The target was the bacterial large ribosomal subunit protein bL9: MEVILLKNVANLGVLGDKVKVRSGYGRNYLVPSGFAVSATAENLEAFEARRAELERAAAEVQAAAEARKSLLDGIRLTIARKAGDEGRLFGSVGASDVAAAAVEAGYEVDKTEVRLSSGPFRTTGEYEIALHLYTDVDAVIKLDIIPEA

The starting binder was a nanobody of 124 residues: QVQLQESGGGLVQPGGSLRLSCAASGFTLSNYNMSWVRQAPEKGLEWVSTIMNGIGLTYYKDSVKGRFTVSRDNAKNTLYLQMNSLKPEDAAQYYCARVTDDRPPYDDSDGVLRGQGTQVTVSS

Here is the predicted structure of the unmutated complex.
Amino acid sequence: MEVILLKNVANLGVLGDKVKVRSGYGRNYLVPSGFAVSATAENLEAFEARRAELERAAAEVQAAAEARKSLLDGIRLTIARKAGDEGRLFGSVGASDVAAAAVEAGYEVDKTEVRLSSGPFRTTGEYEIALHLYTDVDAVIKLDIIPEA
Amino acid sequence: QVQLQESGGGLVQPGGSLRLSCAASGFTLSNYNMSWVRQAPEKGLEWVSTIMNGIGLTYYKDSVKGRFTVSRDNAKNTLYLQMNSLKPEDAAQYYCARVTDDRPPYDDSDGVLRGQGTQVTVSS
């Protein structure tokens, strides 16, 4: 199917591009997410009528995300948890725990921005965590999980 | 800190109407693409509707197009779903979701912000 992109989509195109995609990708991902519309004459006309507004909004979101990256990149958070033998946690540390630690430290982060590539942590240690702020804008933070006294 | 809270569900007869609300706190709702998703018993999350950030273009699953209307009130930081001509197959737990740029709104992971949901039951 052909679609008009409403934002930059990695490996596909930029805002305003008319691109051909597999119908499942268009109907089940791009359209439900609000990243594209079907390339009908009506939708193309509606897009062109609002193009400048869409471009300005996208630039503002990008700039805000890059500013957040500058504030968050390289920060170090600490989480203390009960641990047993060899640092094995009795539970786990997930995205909500990381976000809560960031907020306690005075940073604005929510759990949906936290990317845990291997899932929740189950051991004490030092970790690097990606915060997904926007398309192609990630901050990398450091997390120390230490045993509770 | 960021939260979504759905309300307005209930029991209606076939052909009836309901208006769902989703109050957002901790973020500006109009800065994000926002979706309604639903889950019938023993089924996965299903996309229903999306409203685009800023300009507010709207998109609908084919089976609800013409019957459901998504909207928002930026002053109240609240998302709405007006559901008309309800059918038994519309019965589900309804959630609002904040769309992320790296996964669909019906993704059942921690990466998609959703509230607790509100139950819609359609029966005679």
């Amino acid at each position: 199917m052909e679609v008009i992109l409403l934002k930059n989509v990695a490996n596909l195109g930029v805002l305003g591009d008319k691109v051909k995609v597999r119908s499942g990708y268009g109907r089940n991902y791009l359209v439900p997410s609000g990243f594209a519309v079907s390339a009908t004459a009506e939708n193309l006309e509606a897009f062109e009528a609002r193009r400048a507004e869409l471009e300005r909004a996208a630039a503002e979101v990008q700039a805000a995300a890059e500013a957040r990256k500058s504030l968050l990149d390289g920060i170090r958070l600490t989480i203390a948890r009960k641990a047993g033998d060899e640092g094995r946690l009795f539970g786990s540390v997930g995205a909500s725990d990381v976000a809560a630690a960031a907020v306690e430290a005075g940073y604005e982060v929510d759990k949906t921005e936290v990317r845990l590539s291997s899932g929740p942590f189950r051991t004490t240690g030092e970790y690097e965590i990606a915060l997904h702020l926007y398309t192609d804008v990630d901050a990398v933070i450091k997390l120390d999980i230490i045993p509770e006294a | 800190q960021v939260q979504l809270q759905e309300s307005g569900g209930g029991l209606v007869q076939p052909g009836g109407s309901l208006r769902l609300s989703c109050a957002a706190s901790g973020f500006t709702l109009s800065n994000y693409n926002m979706s309604w998703v639903r889950q019938a018993p023993e089924k996965g999350l299903e996309w229903v509707s999306t409203i685009m950030n800023g300009i507010g273009l709207t998109y609908y699953k084919d089976s609800v197009k013409g019957r459901f209307t998504v909207s928002r009130d930026n002053a109240k930081n609240t998302l709405y779903l007006q559901m008309n001509s309800l059918k038994p197959e519309d019965a589900a737990q309804y959630y609002c979701a904040r769309v992320t740029d790296d996964r669909p709104p019906y993704d059942d992971s921690d990466g998609v912000l959703r509230g607790q949901g509100t139950q819609v039951t359609v029966s005679s």

Residues are numbered sequentially along each chain, not by an antibody scheme. The site centred on the target's Asn28 to Val37, which offered exposed backbone groups and small nonpolar surfaces. On one side, the binder's CDR2 met target Leu6 and a helix carrying Arg50 and Leu54. On the other, CDR3 reached a more polar region containing target Asp110, Arg115, His132 and Thr135. All structures and binding effects described here were computed, and however reasonable they seem, none was measured.

The first step combined G54A and L57F in CDR2, where neither original residue had kept a steady contact with the target. Predicted binding was improved, and the variant became the parent sequence, the best design so far and the basis for further changes. Phe57 lay against target Ala46 and Arg50, and the backbone of binder Ile55 gained a hydrogen bond to Arg50. The larger ring probably helped by reaching the helix, although the two substitutions were not tested apart.

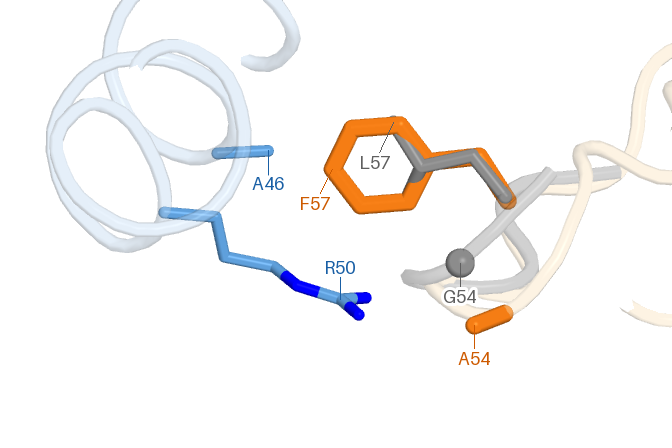
L57F and G54A beside target Ala46 and Arg50, with old side chains gray, new ones orange and target residues blue. The close-ups each come from a single predicted structure, whose polar contacts are dashed; the discussion ignores those that don't recur across predictions.

F57Y added a hydroxyl to the ring resting on target Ala46 and Arg50. Predicted binding was essentially unchanged, and Phe57 was retained. The tyrosine exchanged that packing for a hydrogen bond to the backbone of Ala46, apparently an even trade.

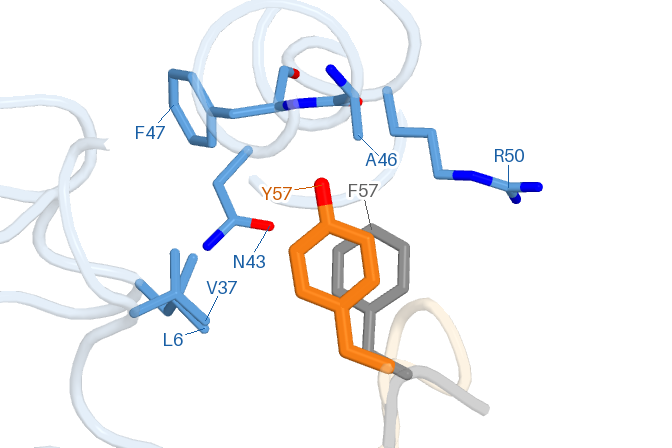
F57Y among target Leu6, Val37, Asn43, Ala46, Phe47 and Arg50.

T50L replaced a CDR2 threonine that hydrogen-bonded to the backbone of target Pro32. The modelled interface deteriorated, so Thr50 stayed. Leucine only grazed target Val31, Pro32 and Gly34, while binder Asn33, Tyr59 and Val99 lost contacts nearby. A bulkier side chain without a hydroxyl probably could not sit as closely against this backbone.

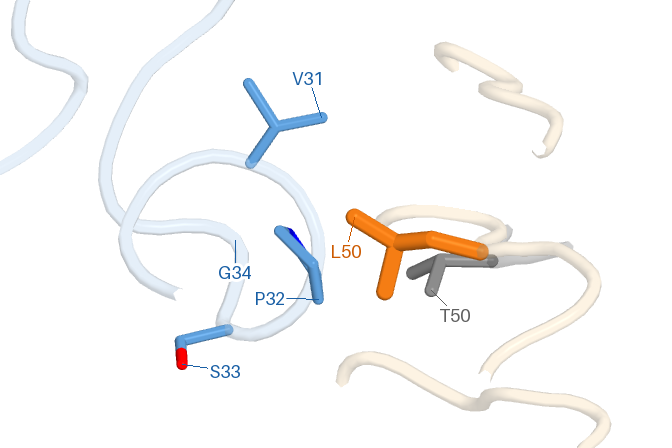
T50L beside target Val31, Pro32, Ser33 and Gly34.

M52N put a short amide in place of a CDR2 methionine that touched target Leu6. This was predicted to be advantageous and was carried forward. Asn52 hydrogen-bonded to the backbone of target Gly34, and binder Asn33, Trp47 and Ala54 gained packing, although Ile55 and Pro105 lost contacts. Pairing with exposed backbone seemed more valuable here than a nonpolar contact.

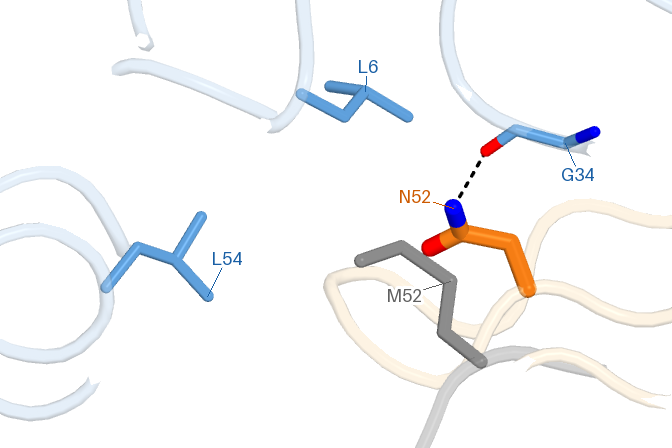
M52N with target Leu6, Gly34 and Leu54.

The next step changed adjacent CDR3 residues with D101H and D102W. Asp101 had hydrogen-bonded to target Tyr29, His132 and Thr135, and Asp102 had formed a salt bridge with target Arg115. Predicted binding was greatly reduced, and both aspartates were kept. The variant could not be placed reliably on the target, so its contacts were unknown. Two rings plausibly disrupted a polar network built around small acids, but their separate effects could not be assigned.

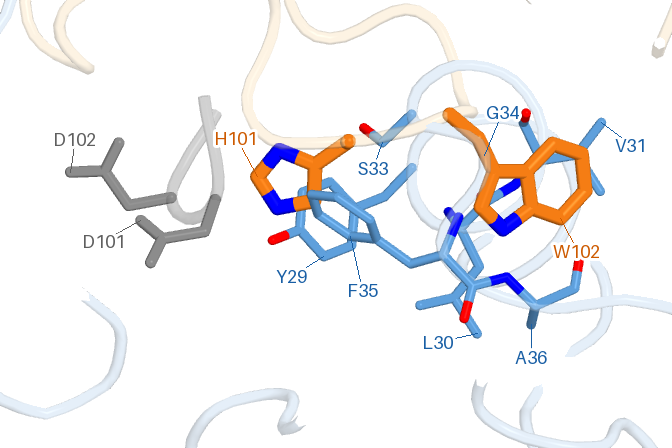
D101H and D102W, with the variant laid onto the parent's pose, near target Tyr29, Ser33 and Phe35.

A54D and Y106F were made together. Ala54 had touched target Leu54 and bonded through its backbone to Arg50, while Tyr106 in CDR3 had rested on target Asn28 and Pro32 and hydrogen-bonded to the Asn28 backbone. The modelled interface deteriorated sharply, and the pair was discarded. Asp54 preserved the alanine's contacts, but Phe106 kept only the packing on Asn28. The missing hydroxyl, a charge beside the target leucine, or both could have been responsible.

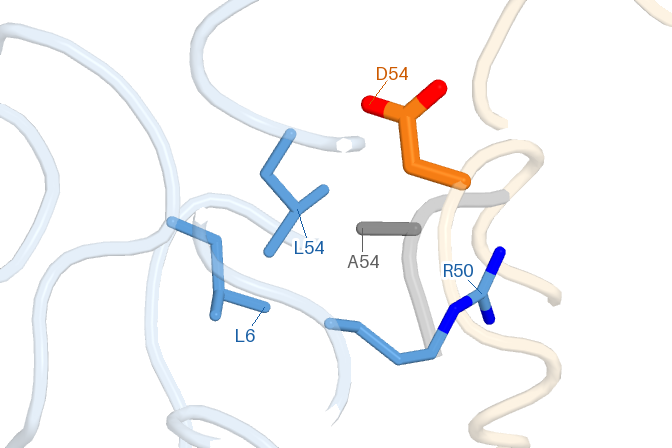
A54D near target Leu6, Arg50 and Leu54.

L113D altered a CDR3 leucine that only brushed target Thr112. The substitution was predicted to be damaging and was dropped. The new carboxylate sat near target Asp110, suggesting charge repulsion, and binder Asp101 lost its backbone hydrogen bond to target Tyr29.

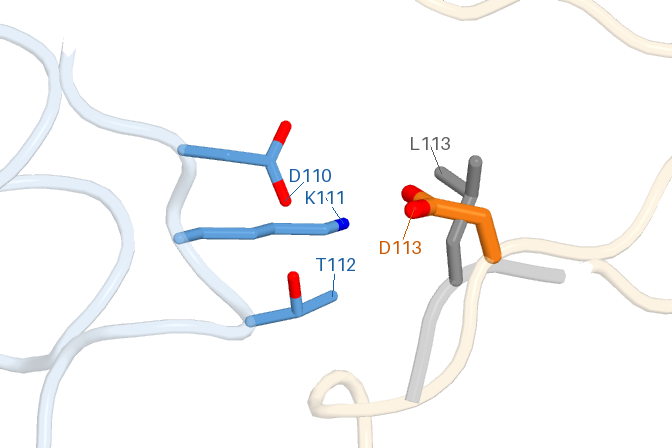
L113D beside target Asp110, Lys111 and Thr112.

R103W replaced a CDR3 arginine that lay against target Arg115, another positive residue. Predicted binding was reduced, leaving the parent sequence as it was. Tryptophan still touched Arg115, but contacts shifted elsewhere, including the loss of that between binder Trp47 and target Val31. Removing an apparent repulsion was not enough, for reasons the local contacts did not reveal.

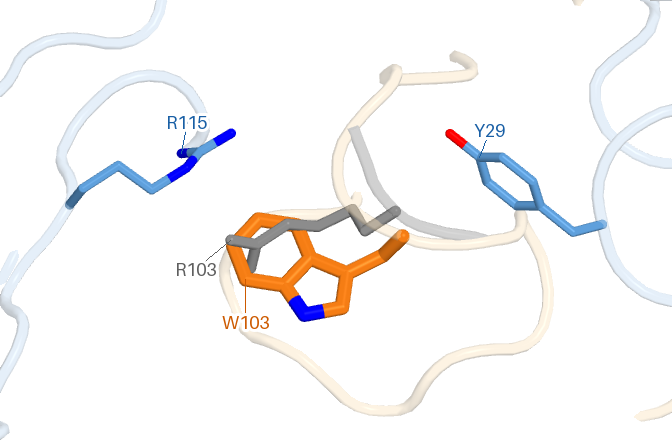
R103W with target Tyr29 and Arg115.

D102S removed the carboxylate of the binder residue that paired with target Arg115 and touched His132. It was predicted to be severely damaging and was rejected. Serine still hydrogen-bonded to Arg115, but could not form a salt bridge. This single substitution suggested that position 102 needed negative charge, and that polarity alone was insufficient.

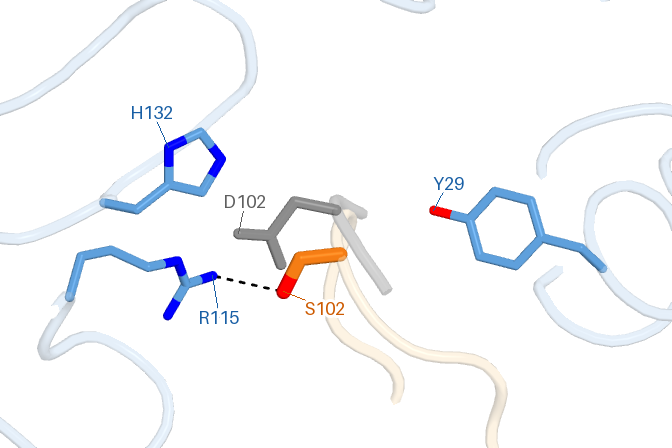
D102S near target Tyr29, Arg115 and His132.

Y59I changed a CDR2 tyrosine that spanned target Val31, Gly34 and Val37 and hydrogen-bonded to the backbone of Ala36. The modelled interface deteriorated, and Tyr59 remained. Isoleucine kept only the Val37 contact, probably because a compact, branched side chain could not cover the same surface as a flat ring.

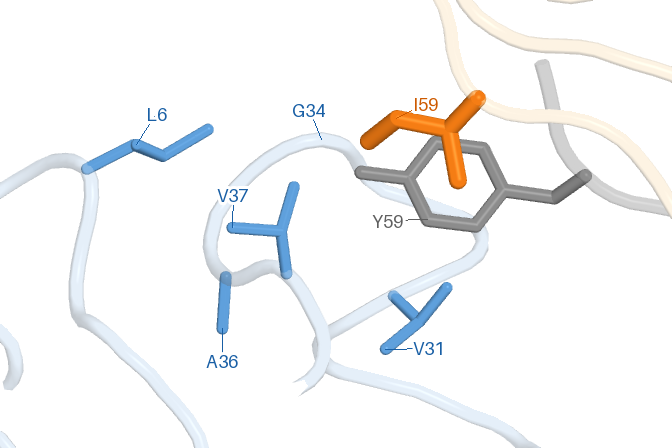
Y59I with target Val31, Gly34, Ala36 and Val37.

Y106R exchanged the tyrosine that bonded to the backbone of target Asn28 and lay against Asn28 and Pro32. A large reduction in predicted binding followed, and the change was not kept. Arginine made only glancing contact with Asn28. Both replacements tried at position 106 had lost the backbone hydrogen bond, which pointed to the value of a hydroxyl held in place by a rigid ring.

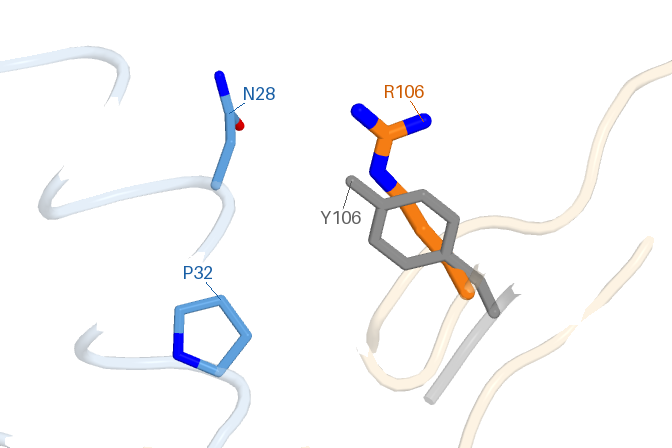
Y106R beside target Asn28 and Pro32.

R103Y put tyrosine in place of the arginine lying against target Arg115. Predicted binding was reduced, so Arg103 stayed. Like tryptophan, tyrosine maintained packing on Arg115 while binder Trp47 lost touch with target Val31. Aromatic residues here may have altered how the loop sat, although the contacts gave no direct explanation.

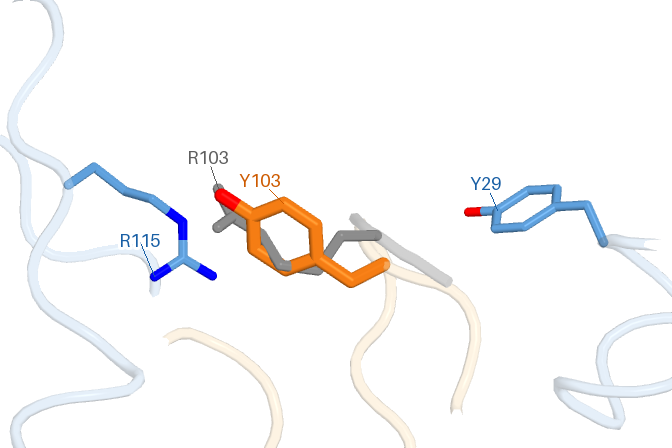
R103Y with target Tyr29 and Arg115.

I55L in CDR2 was combined with V112A in CDR3. Ile55 had touched target Leu6 and Ala46, whereas Val112 had scarcely reached target Thr112. The modelled interface improved, and both substitutions entered the parent sequence. Leu55 settled against target Phe47, Arg50 and Leu54, and Ala112 grazed target Lys111. The binder's Asp110 also gained packing on target Gly94 and a hydrogen bond to the Ala95 backbone. Leucine may have fitted the helix better, and alanine may have let CDR3 approach more closely, but neither effect was isolated.

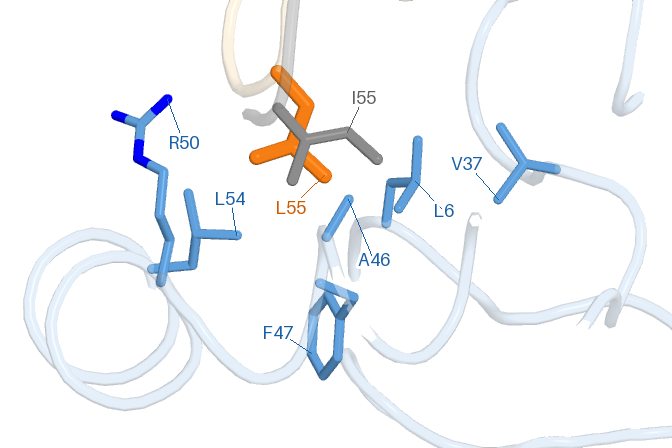
I55L among target Leu6, Ala46, Phe47, Arg50 and Leu54.

The following step paired Y59H with R98S. Tyr59 had covered target Val31, Gly34, Ala36 and Val37, while Arg98 in CDR3 had made a salt bridge with target Asp110 and a hydrogen bond to Thr112. The pair was predicted to be tolerated, with no clear gain, and was not adopted. His59 still touched both valines, and Ser98 had no lasting contact. The salt bridge thus appeared dispensable in this combination, perhaps offset by new contacts from binder Asp101, Arg103 and Pro105.

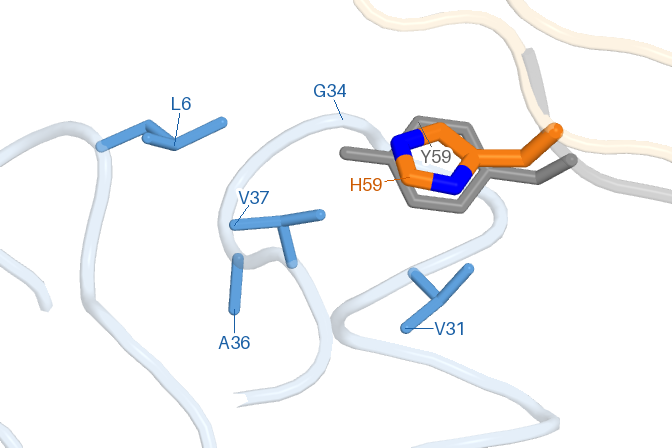
Y59H with target Val31, Gly34, Ala36 and Val37.

R98Y and G111N changed the arginine bonded to target Asp110 and Thr112, along with a CDR3 glycine that skimmed target Ala95, Lys111 and Thr112. Together they reduced predicted binding and were set aside. Tyr98 leaned on Thr112, Asn111 found no steady partner, and binder Asp110 lost its contacts with target Gly94 and Ala95. Replacing the flexible glycine may have reshaped the loop, though the tyrosine could also have contributed.

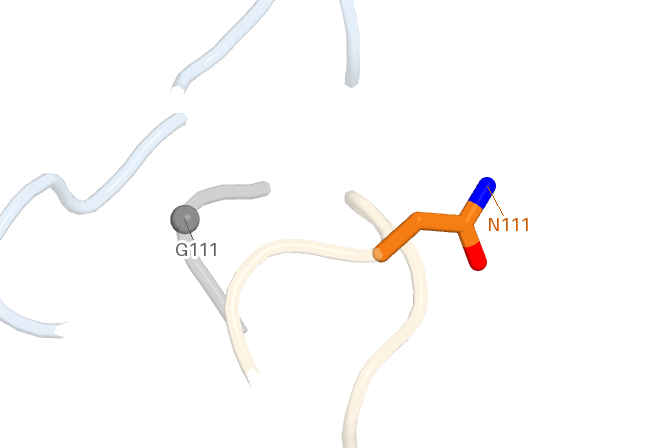
G111N, with the parent binder laid onto the variant's pose and no target residue near enough to be drawn.

A112W greatly enlarged a binder residue that lightly touched target Lys111. The modelled interface deteriorated, and alanine was retained. Tryptophan made only marginal contact with target Thr112. Binder Asp110 again lost its hold on target Gly94 and Ala95, and binder Asp101 lost a salt bridge to target Lys7. The added bulk probably displaced the loop without supplying useful packing.

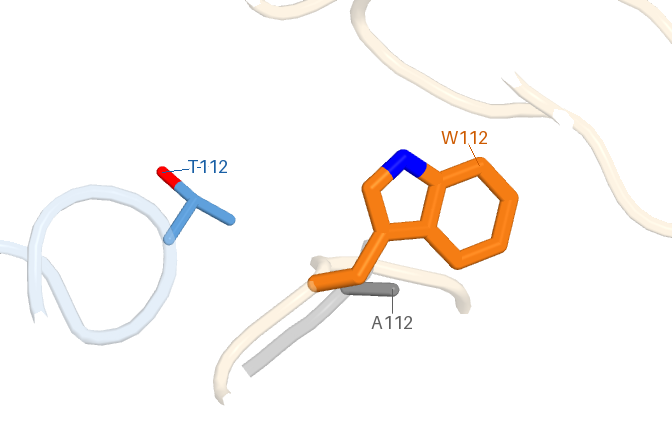
A112W beside target Thr112.

The best design carried M52N, G54A, I55L, L57F and V112A. Its predicted binding was greatly improved over the start, and its interface was modelled with confidence.

Its sequence was: QVQLQESGGGLVQPGGSLRLSCAASGFTLSNYNMSWVRQAPEKGLEWVSTINNALGFTYYKDSVKGRFTVSRDNAKNTLYLQMNSLKPEDAAQYYCARVTDDRPPYDDSDGALRGQGTQVTVSS

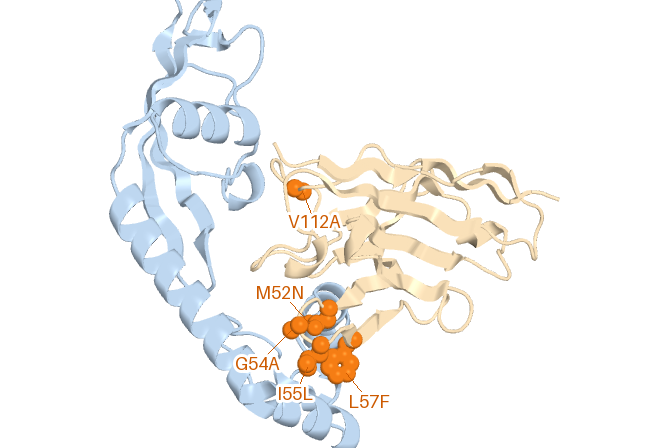
The whole final complex, with the target pale blue, the binder pale orange and side chains that differ from the start as orange spheres.

Overall, the predictions favored a binder that hydrogen-bonded to the exposed backbone between target Asn28 and Ala36. Small polar side chains did this at binder Asn33, Ser35, Thr50 and Asn52, as did Tyr59 and Tyr106, while Trp47, Val99, Pro104 and Pro105 supplied packing. The target's helical flank suited the nonpolar combination of binder Ala54, Leu55 and Phe57. Its polar flank suited aspartates at binder positions 101 and 102, with the clearest evidence for Asp102 opposite target Arg115. Small residues at binder positions 111 and 112 accompanied additional contacts with target Gly94 and Ala95.

The predictions argued against leucine at binder position 50, a nonaromatic residue such as isoleucine at 59, aromatic replacements for Arg103, bulk at 112 and negative charge at 113. Above all, they favored leaving the binder's Asp102 and Tyr106 in place, since every variant that altered either showed a large loss of predicted binding.